Substitutions in a minibinder against a GIY-YIG domain protein

The surface covered by the binder had two main parts: a stretch of helix and strand lined with aromatic and aliphatic side chains, and a region of strands and loops rich in arginine. It belonged to a GIY-YIG domain-containing protein from a Paracoccaceae bacterium, and the sequence used may represent only one domain. All the structures and effects described here were computed, and none was checked by experiment.

Target sequence: MGFVYMLTSPSKKRYIGITTKDDVEERWNNHLKKNSHCTLLKRAIDKYGFDSFKKEVLVKINNQFLQSYEKKFINVYNTLAPNGYNCTTGGELNKKLSEETKQKISKTTKQTWANKPTSNGSIEFTGIRYNARYGKTRKRIGSYETYELAQKAIKQWKETGTIQQEGLFIRNTGCIWKRGRKFVAMKNHKNLGTFDTREDAQKAIDDYIKSL

Starting binder, 65 residues: MSEYEEANIQVAKRLIKDGFTNEEIVDVLMDLQGELFTREELEELLVDAIEEYADEYGEEKAYNN

Predicted structure:
């Protein structure tokens, strides 16, 4: 497992890096060395002082994906010079995974789901409510006021495929995103349809919430 | 949840925090994991990430509709 990290200077310019080290701070200290190959970053460190940088871990992922994640985050956060402190676009993407390797990863992922101890359901306390999940994908059924209501919700979902309404926490909004020229609306993992405008998608969410 | 689904949730939550639209977030996840997941699967993972973010930090930053 390795880390993708982001360093932000007081000027708001950013640097994306990766490390396989168990301690990401050990990698960060290497940027302080006079012979650092990250020359733009080193000049910014000398100018602002490293203590003034915001230092963040973005993701922990298997080492084989670090280079592709680095390249994507350089693009996403616009860190290539002169907009940031990265001198190159990062490592190569994992675009050349063999078909055998892709099948092994897919098979292992599906076996992990199948081999989970009794995946009938789980309940996670969030500090304020109980989130019920069920099945191999850990589909989120809903958030409930009590552990007992979450247990009932799991049983109902298993037996009927329907969401228990008693004690269900329902936010006053849902999710909208563009797909092609249209807009998808979703609430409680229910696809409410595809609409010509965001306004129509929002109305569908509002109508669904009122019907509950 | 597999390590790949966990990484997708971590990435999605970070992009929510930084104000990316739902479309932008799905596009990033597709570029990172599109060989292992369909777009529809990543859209459902984003819904999970949005709800988890809202539980942790409140609704006003979680939804970008």
């Amino acid at each position: 497992m390795g880390f993708v990290y982001m360093l932000t200077s007081p000027s708001k310019k950013r640097y994306i890096g990766i490390t396989t080290k168990d301690d990401v701070e050990e990698r960060w200290n290497n940027h302080l060395k006079k012979n650092s190959h990250c020359t733009l970053l080193k000049r910014a460190i000398d100018k602002y002082g490293f203590d003034s940088f915001k230092k963040e871990v973005l993701v922990k992922i298997n080492n084989q994906f670090l280079q592709s994640y680095e390249k994507k985050f350089i693009n996403v956060y616009n860190t290539l010079a002169p907009n940031g402190y990265n001198c190159t676009t990062g490592g190569e993407l994992n675009k050349k995974l063999s078909e055998e390797t892709k099948q092994k990863i897919s098979k292992t992922t599906k076996q992990t789901w199948a081999n989970k101890p009794t995946s009938n359901g789980s309940i996670e306390f969030t500090g304020i409510r109980y989130n019920a999940r069920y099945g191999k994908t850990r589909k989120r059924i809903g958030s409930y006021e009590t552990y007992e209501l979450a247990q009932k919700a799991i049983k109902q979902w298993k037996e009927t495929g329907t969401i228990q309404q008693e004690g269900l926490f329902i936010r006053n909004t849902g999710c909208i995103w563009k797909r092609g020229r249209k807009f998808v609306a979703m609430k409680n993992h229910k696809n409410l349809g595809t609409f010509d405008t965001r306004e129509d998608a929002q109305k569908a969410i509002d109508d669904y919430i009122k019907s509950l | 949840m597999s390590e790949y689904e966990e990484a997708n949730i971590q990435v999605a939550k970070r992009l929510i925090k930084d104000g990316f639209t739902n479309e932008e977030i799905v596009d990033v996840l597709m570029d990172l994991q599109g060989e292992l997941f369909t777009r529809e699967e990543l859209e459902e993972l984003l819904v999970d990430a949005i709800e988890e973010y809202a539980d942790e930090y409140g609704e006003e930053k979680a939804y970008n509709n």

The binder had four helices. The first two lay mainly against target V59, I61, F65, Y69, K72, F73, V76 and Y77, while the third and fourth faced target C175, W177, H189 and the surrounding arginines. A script chose the substitutions, all of them in the binder. Each mutant was built from and compared with the reference, meaning the best design so far, initially the starting sequence.

The first mutant combined E3->R and V11->I, and predicted binding was reduced. Binder V11 had rested on target V59 and F73, and the larger isoleucine reached Y69 as well. R3 packed against target M1, which the glutamate had only grazed. Against these additions, binder Q10 and N22 lost their hydrogen bonds to the target backbone at K60 and I176. The cost could not be assigned to either substitution, and neither was kept.

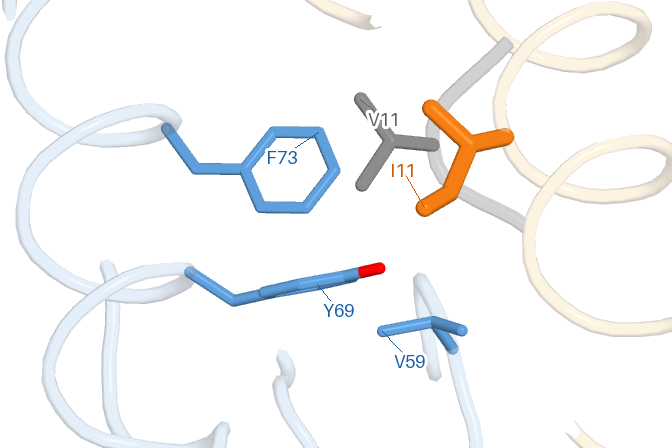
V11->I beside target V59, Y69 and F73, with the old side chain in gray, the new one in orange and target residues in blue. Throughout, dashed lines are the polar contacts of just the one model drawn; the description keeps to bonds found in a majority of the models.

With D48->S, in helix 3, the modelled interaction became much weaker. The aspartate had formed a salt bridge with target R133 and a hydrogen bond to H189. The mutant could not be placed reliably, so its contacts were unknown, but a short, neutral serine would be a poor replacement for a carboxylate in such basic surroundings. D48 stayed.

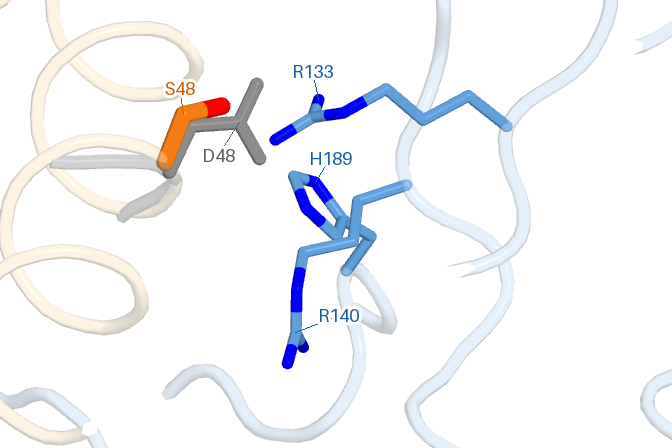
D48->S laid onto the reference pose, with target R133, R140 and H189.

E43->N, earlier in the same helix, left predicted binding essentially unchanged. The glutamate had packed on target W177, hydrogen bonded to it and paired with R179. Asparagine retained only the packing, which suggested that these polar contacts contributed little. The starting design remained the reference.

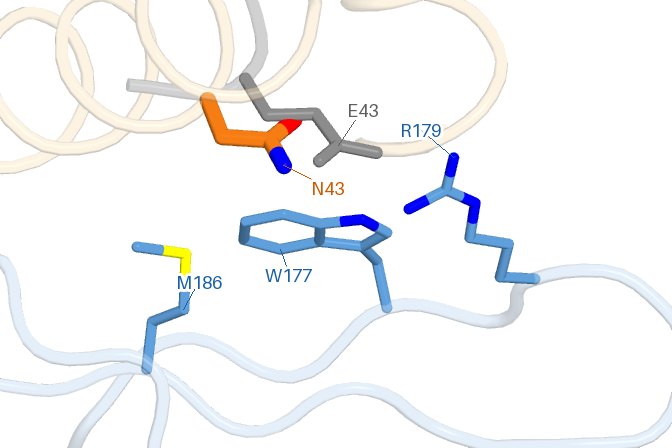
E43->N with target W177, R179 and M186.

E24->F, in helix 2, was expected to enhance affinity. The glutamate had made no persistent contact with the target, whereas the phenylalanine packed on target V76, which binder V28 no longer touched. Covering a valine with a ring, and removing a charge from beside it, plausibly outweighed the contacts that binder N65 lost with target G174 and C175. This mutant became the reference.

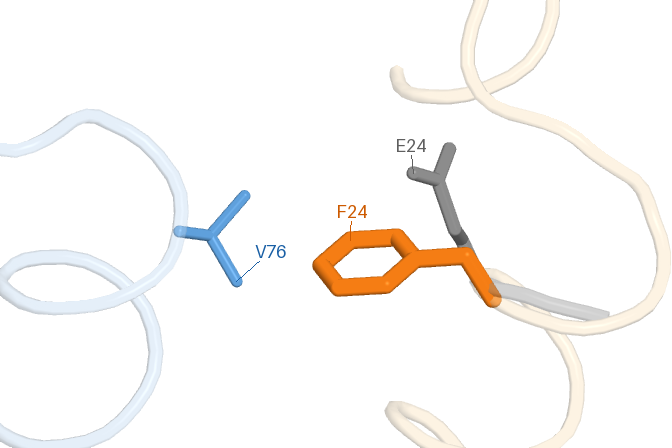
E24->F next to target V76.

For L32->F, further along helix 2, the predicted effect was negative. Leucine had packed on target Y69 and K72, and phenylalanine kept both and added F73. However, binder V28 and D31 stopped packing on target K72, and binder V11 left target V59. The ring may have been too bulky to fit without disturbing its neighbours, and leucine was retained.

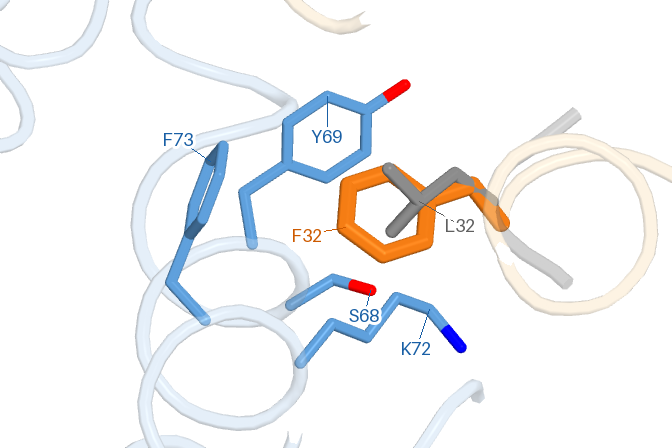
L32->F among target S68, Y69, K72 and F73.

The pair L15->M and L32->Q was expected to hurt binding badly. In the reference, these leucines had packed on target Y77 and on Y69 and K72, respectively. No trustworthy pose emerged for the mutant. A polar amide at the largely nonpolar site of L32 was a reasonable suspect, though the methionine could also have contributed. Both were discarded.

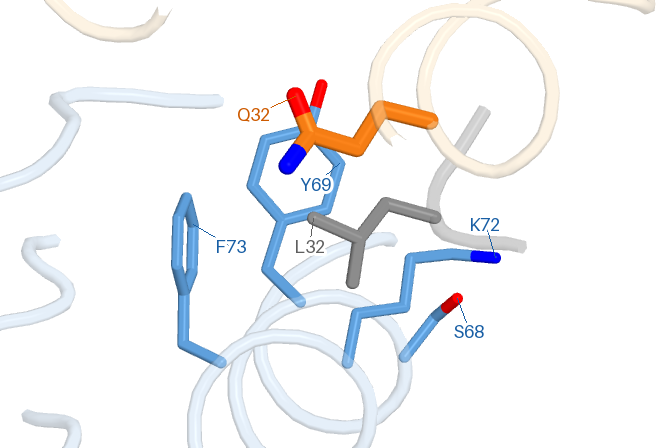
L32->Q with target S68, Y69, K72 and F73.

When E5->W, F20->D and D48->Q were made together, predicted binding fell sharply, and the binder's placement was again uncertain. Binder E5 had lain against target W113, F20 against V76 and Y77, and D48 against R133 and H189. The mutant thus replaced a ring on the hydrophobic patch with a charge, removed a charge from the basic region and added bulk to helix 1. Any of these might have mattered, and the reference stood.

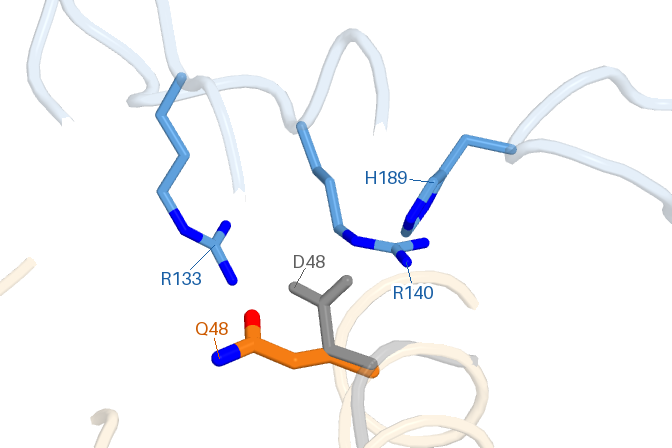
D48->Q laid onto the reference pose, with target R133, R140 and H189.

Y4->L with V28->T made the modelled interaction stronger. At the start of helix 1, tyrosine had packed on target F65, and leucine reached both F65 and I61, perhaps fitting that nonpolar corner more closely. Threonine, similar in shape to valine, preserved the packing on target K72. Binder E51 also gained a backbone hydrogen bond to target R171. The substitutions were not tested separately, and both entered the new reference.

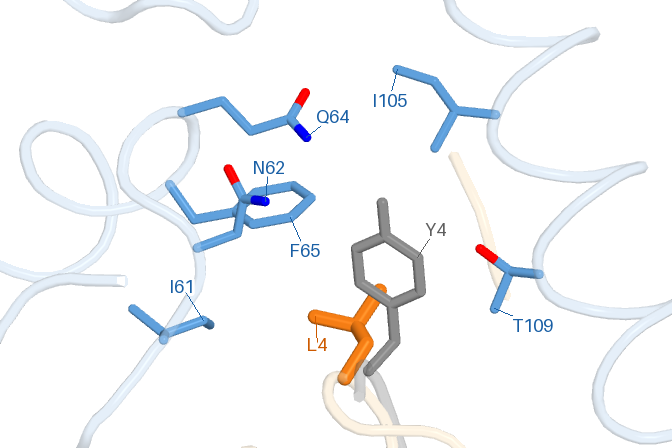
Y4->L with target I61, N62, Q64, F65, I105 and T109.

D18->E and E44->K together had a strongly negative predicted effect. Binder D18 had hydrogen bonded to target Y77. The longer glutamate still packed there but traded that bond for a salt bridge with target R14. Position 44 made only marginal contact before and after, although lysine brought positive charge toward an already basic surface. The binder shifted, losing the salt bridge from its D48 to target R133 and the packing of its F20 on target Y77. Neither change was adopted.

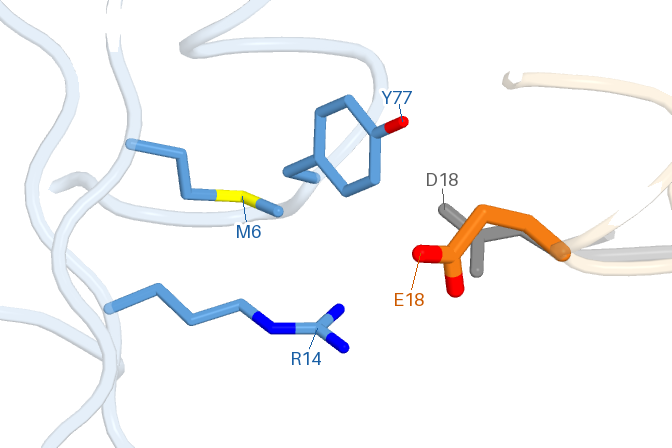
D18->E with target M6, R14 and Y77.

L32->D plus D48->E was expected to reduce affinity severely. Aspartate at 32 made no lasting contact where leucine had packed on target Y69 and K72, and the adjacent binder D31 lost its salt bridge to K72. Glutamate at 48 still engaged target R133 and H189, but missed R140, which D48 reached in this reference. The loss of nonpolar packing looked the more damaging, though the extra length at 48 may also have counted. The reference was unchanged.

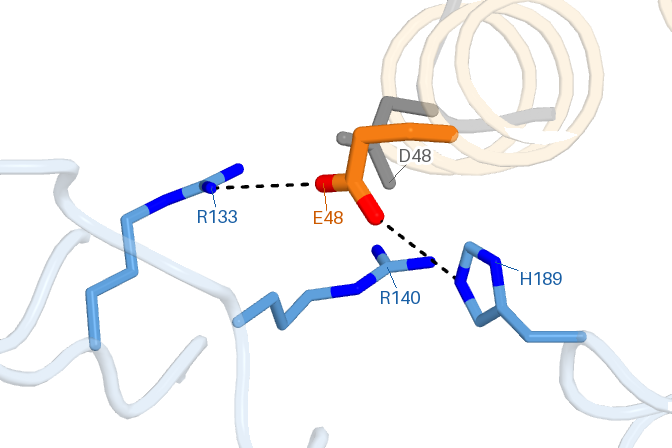
D48->E with target R133, R140 and H189.

Predicted binding was also greatly reduced by the combination of V11->I, L36->E and N65->W. Isoleucine touched the same target residues as valine, V59, Y69 and F73, and the terminal tryptophan made a backbone hydrogen bond to target R198, which asparagine had only brushed. The clearest change was at the end of helix 2, where leucine had packed on target F65 and S106 and glutamate found no stable partner. Placing a charge there probably contributed to the decline, and all three were dropped.

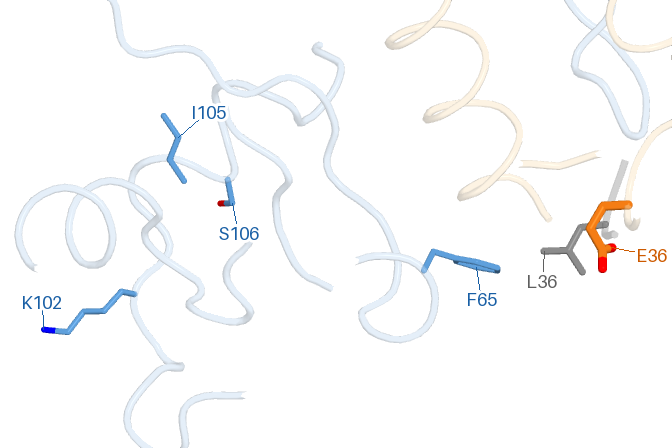
L36->E with target F65, K102, I105 and S106.

Y63->F, in helix 4, made no appreciable difference to predicted binding. Both rings lay against target R171, T173, G174 and C175, so the hydroxyl appeared dispensable. The reference kept its tyrosine.

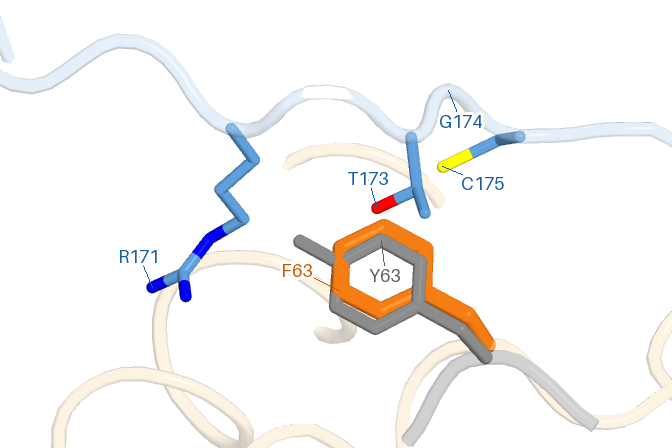
Y63->F against target R171, T173, G174 and C175.

The predicted effect of E5->G with D55->E was roughly neutral. Glycine gave up the packing on target W113, which binder M1 took over. At 55, aspartate had paired with target R129 and R171 and touched I128, whereas glutamate paired with R140 and packed on F169 and R171. With several arginines nearby, an acid could apparently change partners, although opposing effects of the two substitutions could not be excluded. Neither was carried forward.

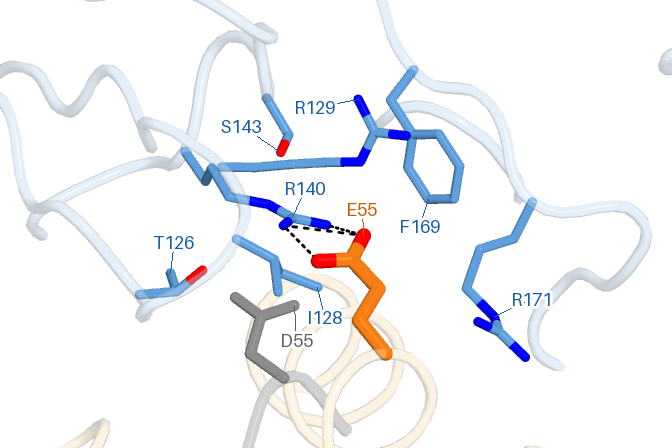
D55->E with target T126, I128, R129, R140, S143, F169 and R171.

A mutant carrying M1->Q, L15->F and Y63->F showed improved predicted binding. Leucine at 15 had only skimmed target V76 and Y77, while phenylalanine packed on both and on F73. Position 1 went from glancing contacts to no consistent ones, and F63 reproduced the tyrosine's packing. Elsewhere, binder L4 reached target W113 and binder E5 paired with target K116. Since Y63->F alone had been neutral, fuller coverage of the aromatic patch by F15 was the likeliest explanation, though Q1 might have helped. All three passed into the reference.

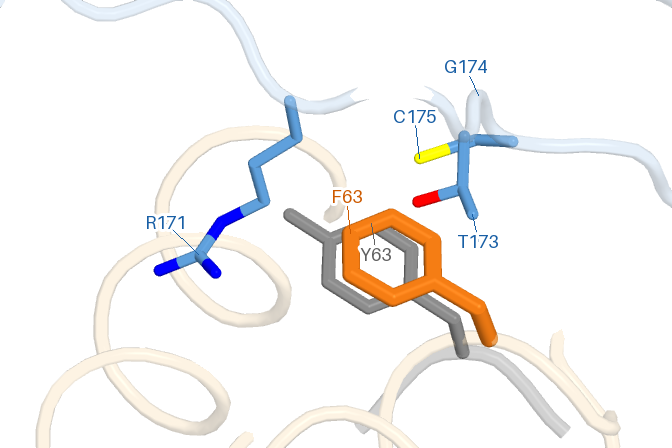
Y63->F with target R171, T173, G174 and C175.

E35->W, together with the reversion F63->Y, weakened the modelled interaction. Binder E35 had hydrogen bonded to target S106 and packed on K110. Tryptophan instead lay against target F65, L97, K102 and I105, while helix 1 lost its contacts with target W113, K116 and T137. The ring at 63 kept its partners and had been indifferent to the hydroxyl before, so the tryptophan was the more probable cause, its new packing perhaps coming at the expense of the fit nearby. The mutant was set aside.

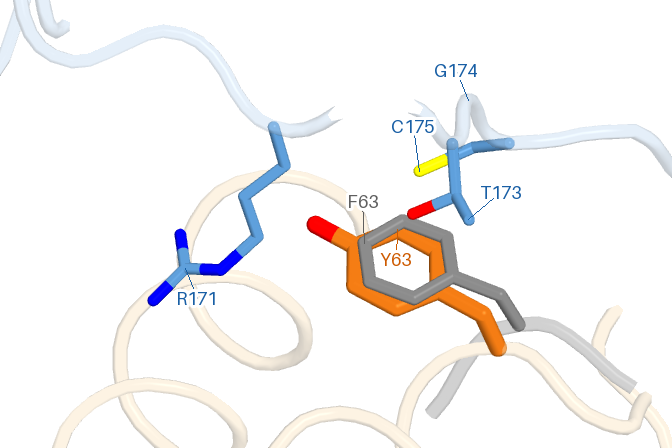
F63->Y with target R171, T173, G174 and C175.

After E43->Q, predicted binding stayed about the same. Like asparagine, glutamine packed on target W177 without the hydrogen bond or the salt bridge to R179, further evidence that this position did not need an acid. E43 remained in the reference.

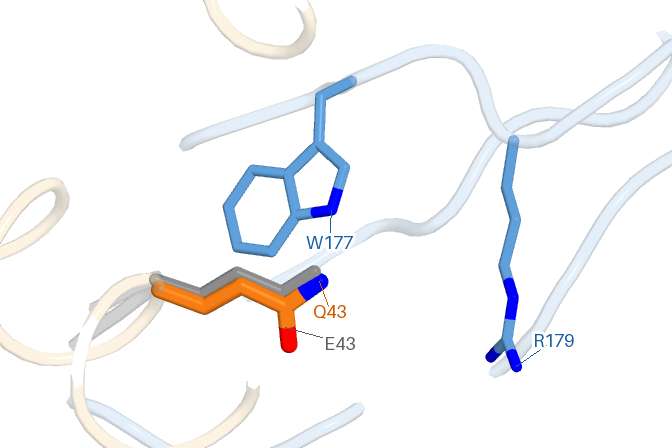
E43->Q with target W177 and R179.

The combination of E3->M, E43->K and E51->W was expected to lower affinity substantially. Methionine at 3 touched target M1, as glutamate had. Lysine at 43 lost the contact with target W177 that both amides had preserved, and may have been repelled by R179. Tryptophan at 51 packed on target R140 and H189 and hydrogen bonded to the R140 backbone, but could not replace the glutamate's salt bridges to R140 and R171. The pose shifted, plausibly because the charge match along helix 3 had deteriorated, and the mutant was not kept.

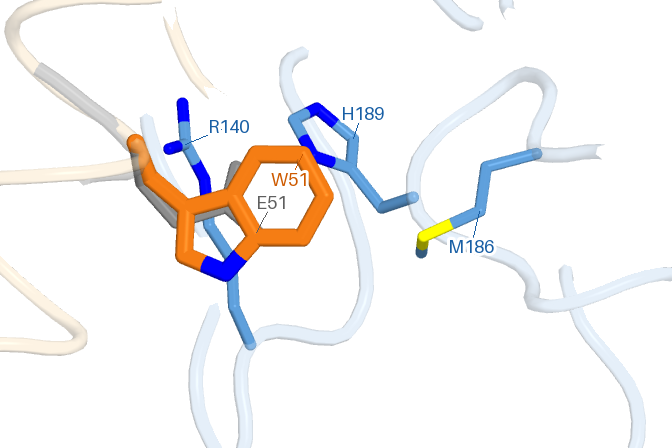
E51->W with target R140, M186 and H189, the old binder laid onto the new pose.

The best design overall therefore carried M1->Q, Y4->L, L15->F, E24->F, V28->T and Y63->F. Its predicted binding was far better than that of the starting design, and its interface was modelled with confidence.

Final binder: QSELEEANIQVAKRFIKDGFTNEFIVDTLMDLQGELFTREELEELLVDAIEEYADEYGEEKAFNN

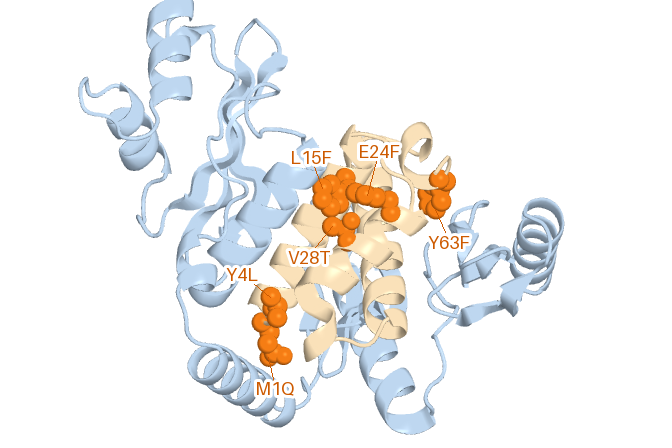
The final complex, with the target in pale blue, the binder in pale orange and side chains that differ from the start as orange spheres.

Taken together, the predictions favored nonpolar side chains of the right size on one part of this target and acids on the other. Binder F15, F20 and F24 covered the patch around target F73, V76 and Y77, with V11 alongside and leucines at 4 and 36 near target F65 and W113. Leucine was preferred at 32, against target Y69 and K72, where phenylalanine was predicted to hurt despite reaching an additional partner. In the basic region, the models favored aspartate at 48, facing target R133, R140 and H189, with the acids at 51 and 55 engaging nearby arginines. Position 43 accepted an acid or an amide against target W177, and position 63 accepted either tyrosine or phenylalanine.

The predictions argued against removing the charge at 48 or adding bulk at 32. With less certainty, because these changes came in combinations, they also disfavored polar or charged residues at 20, 32 and 36, lysine at 43 or 44, and tryptophan in place of the glutamates at 35 and 51.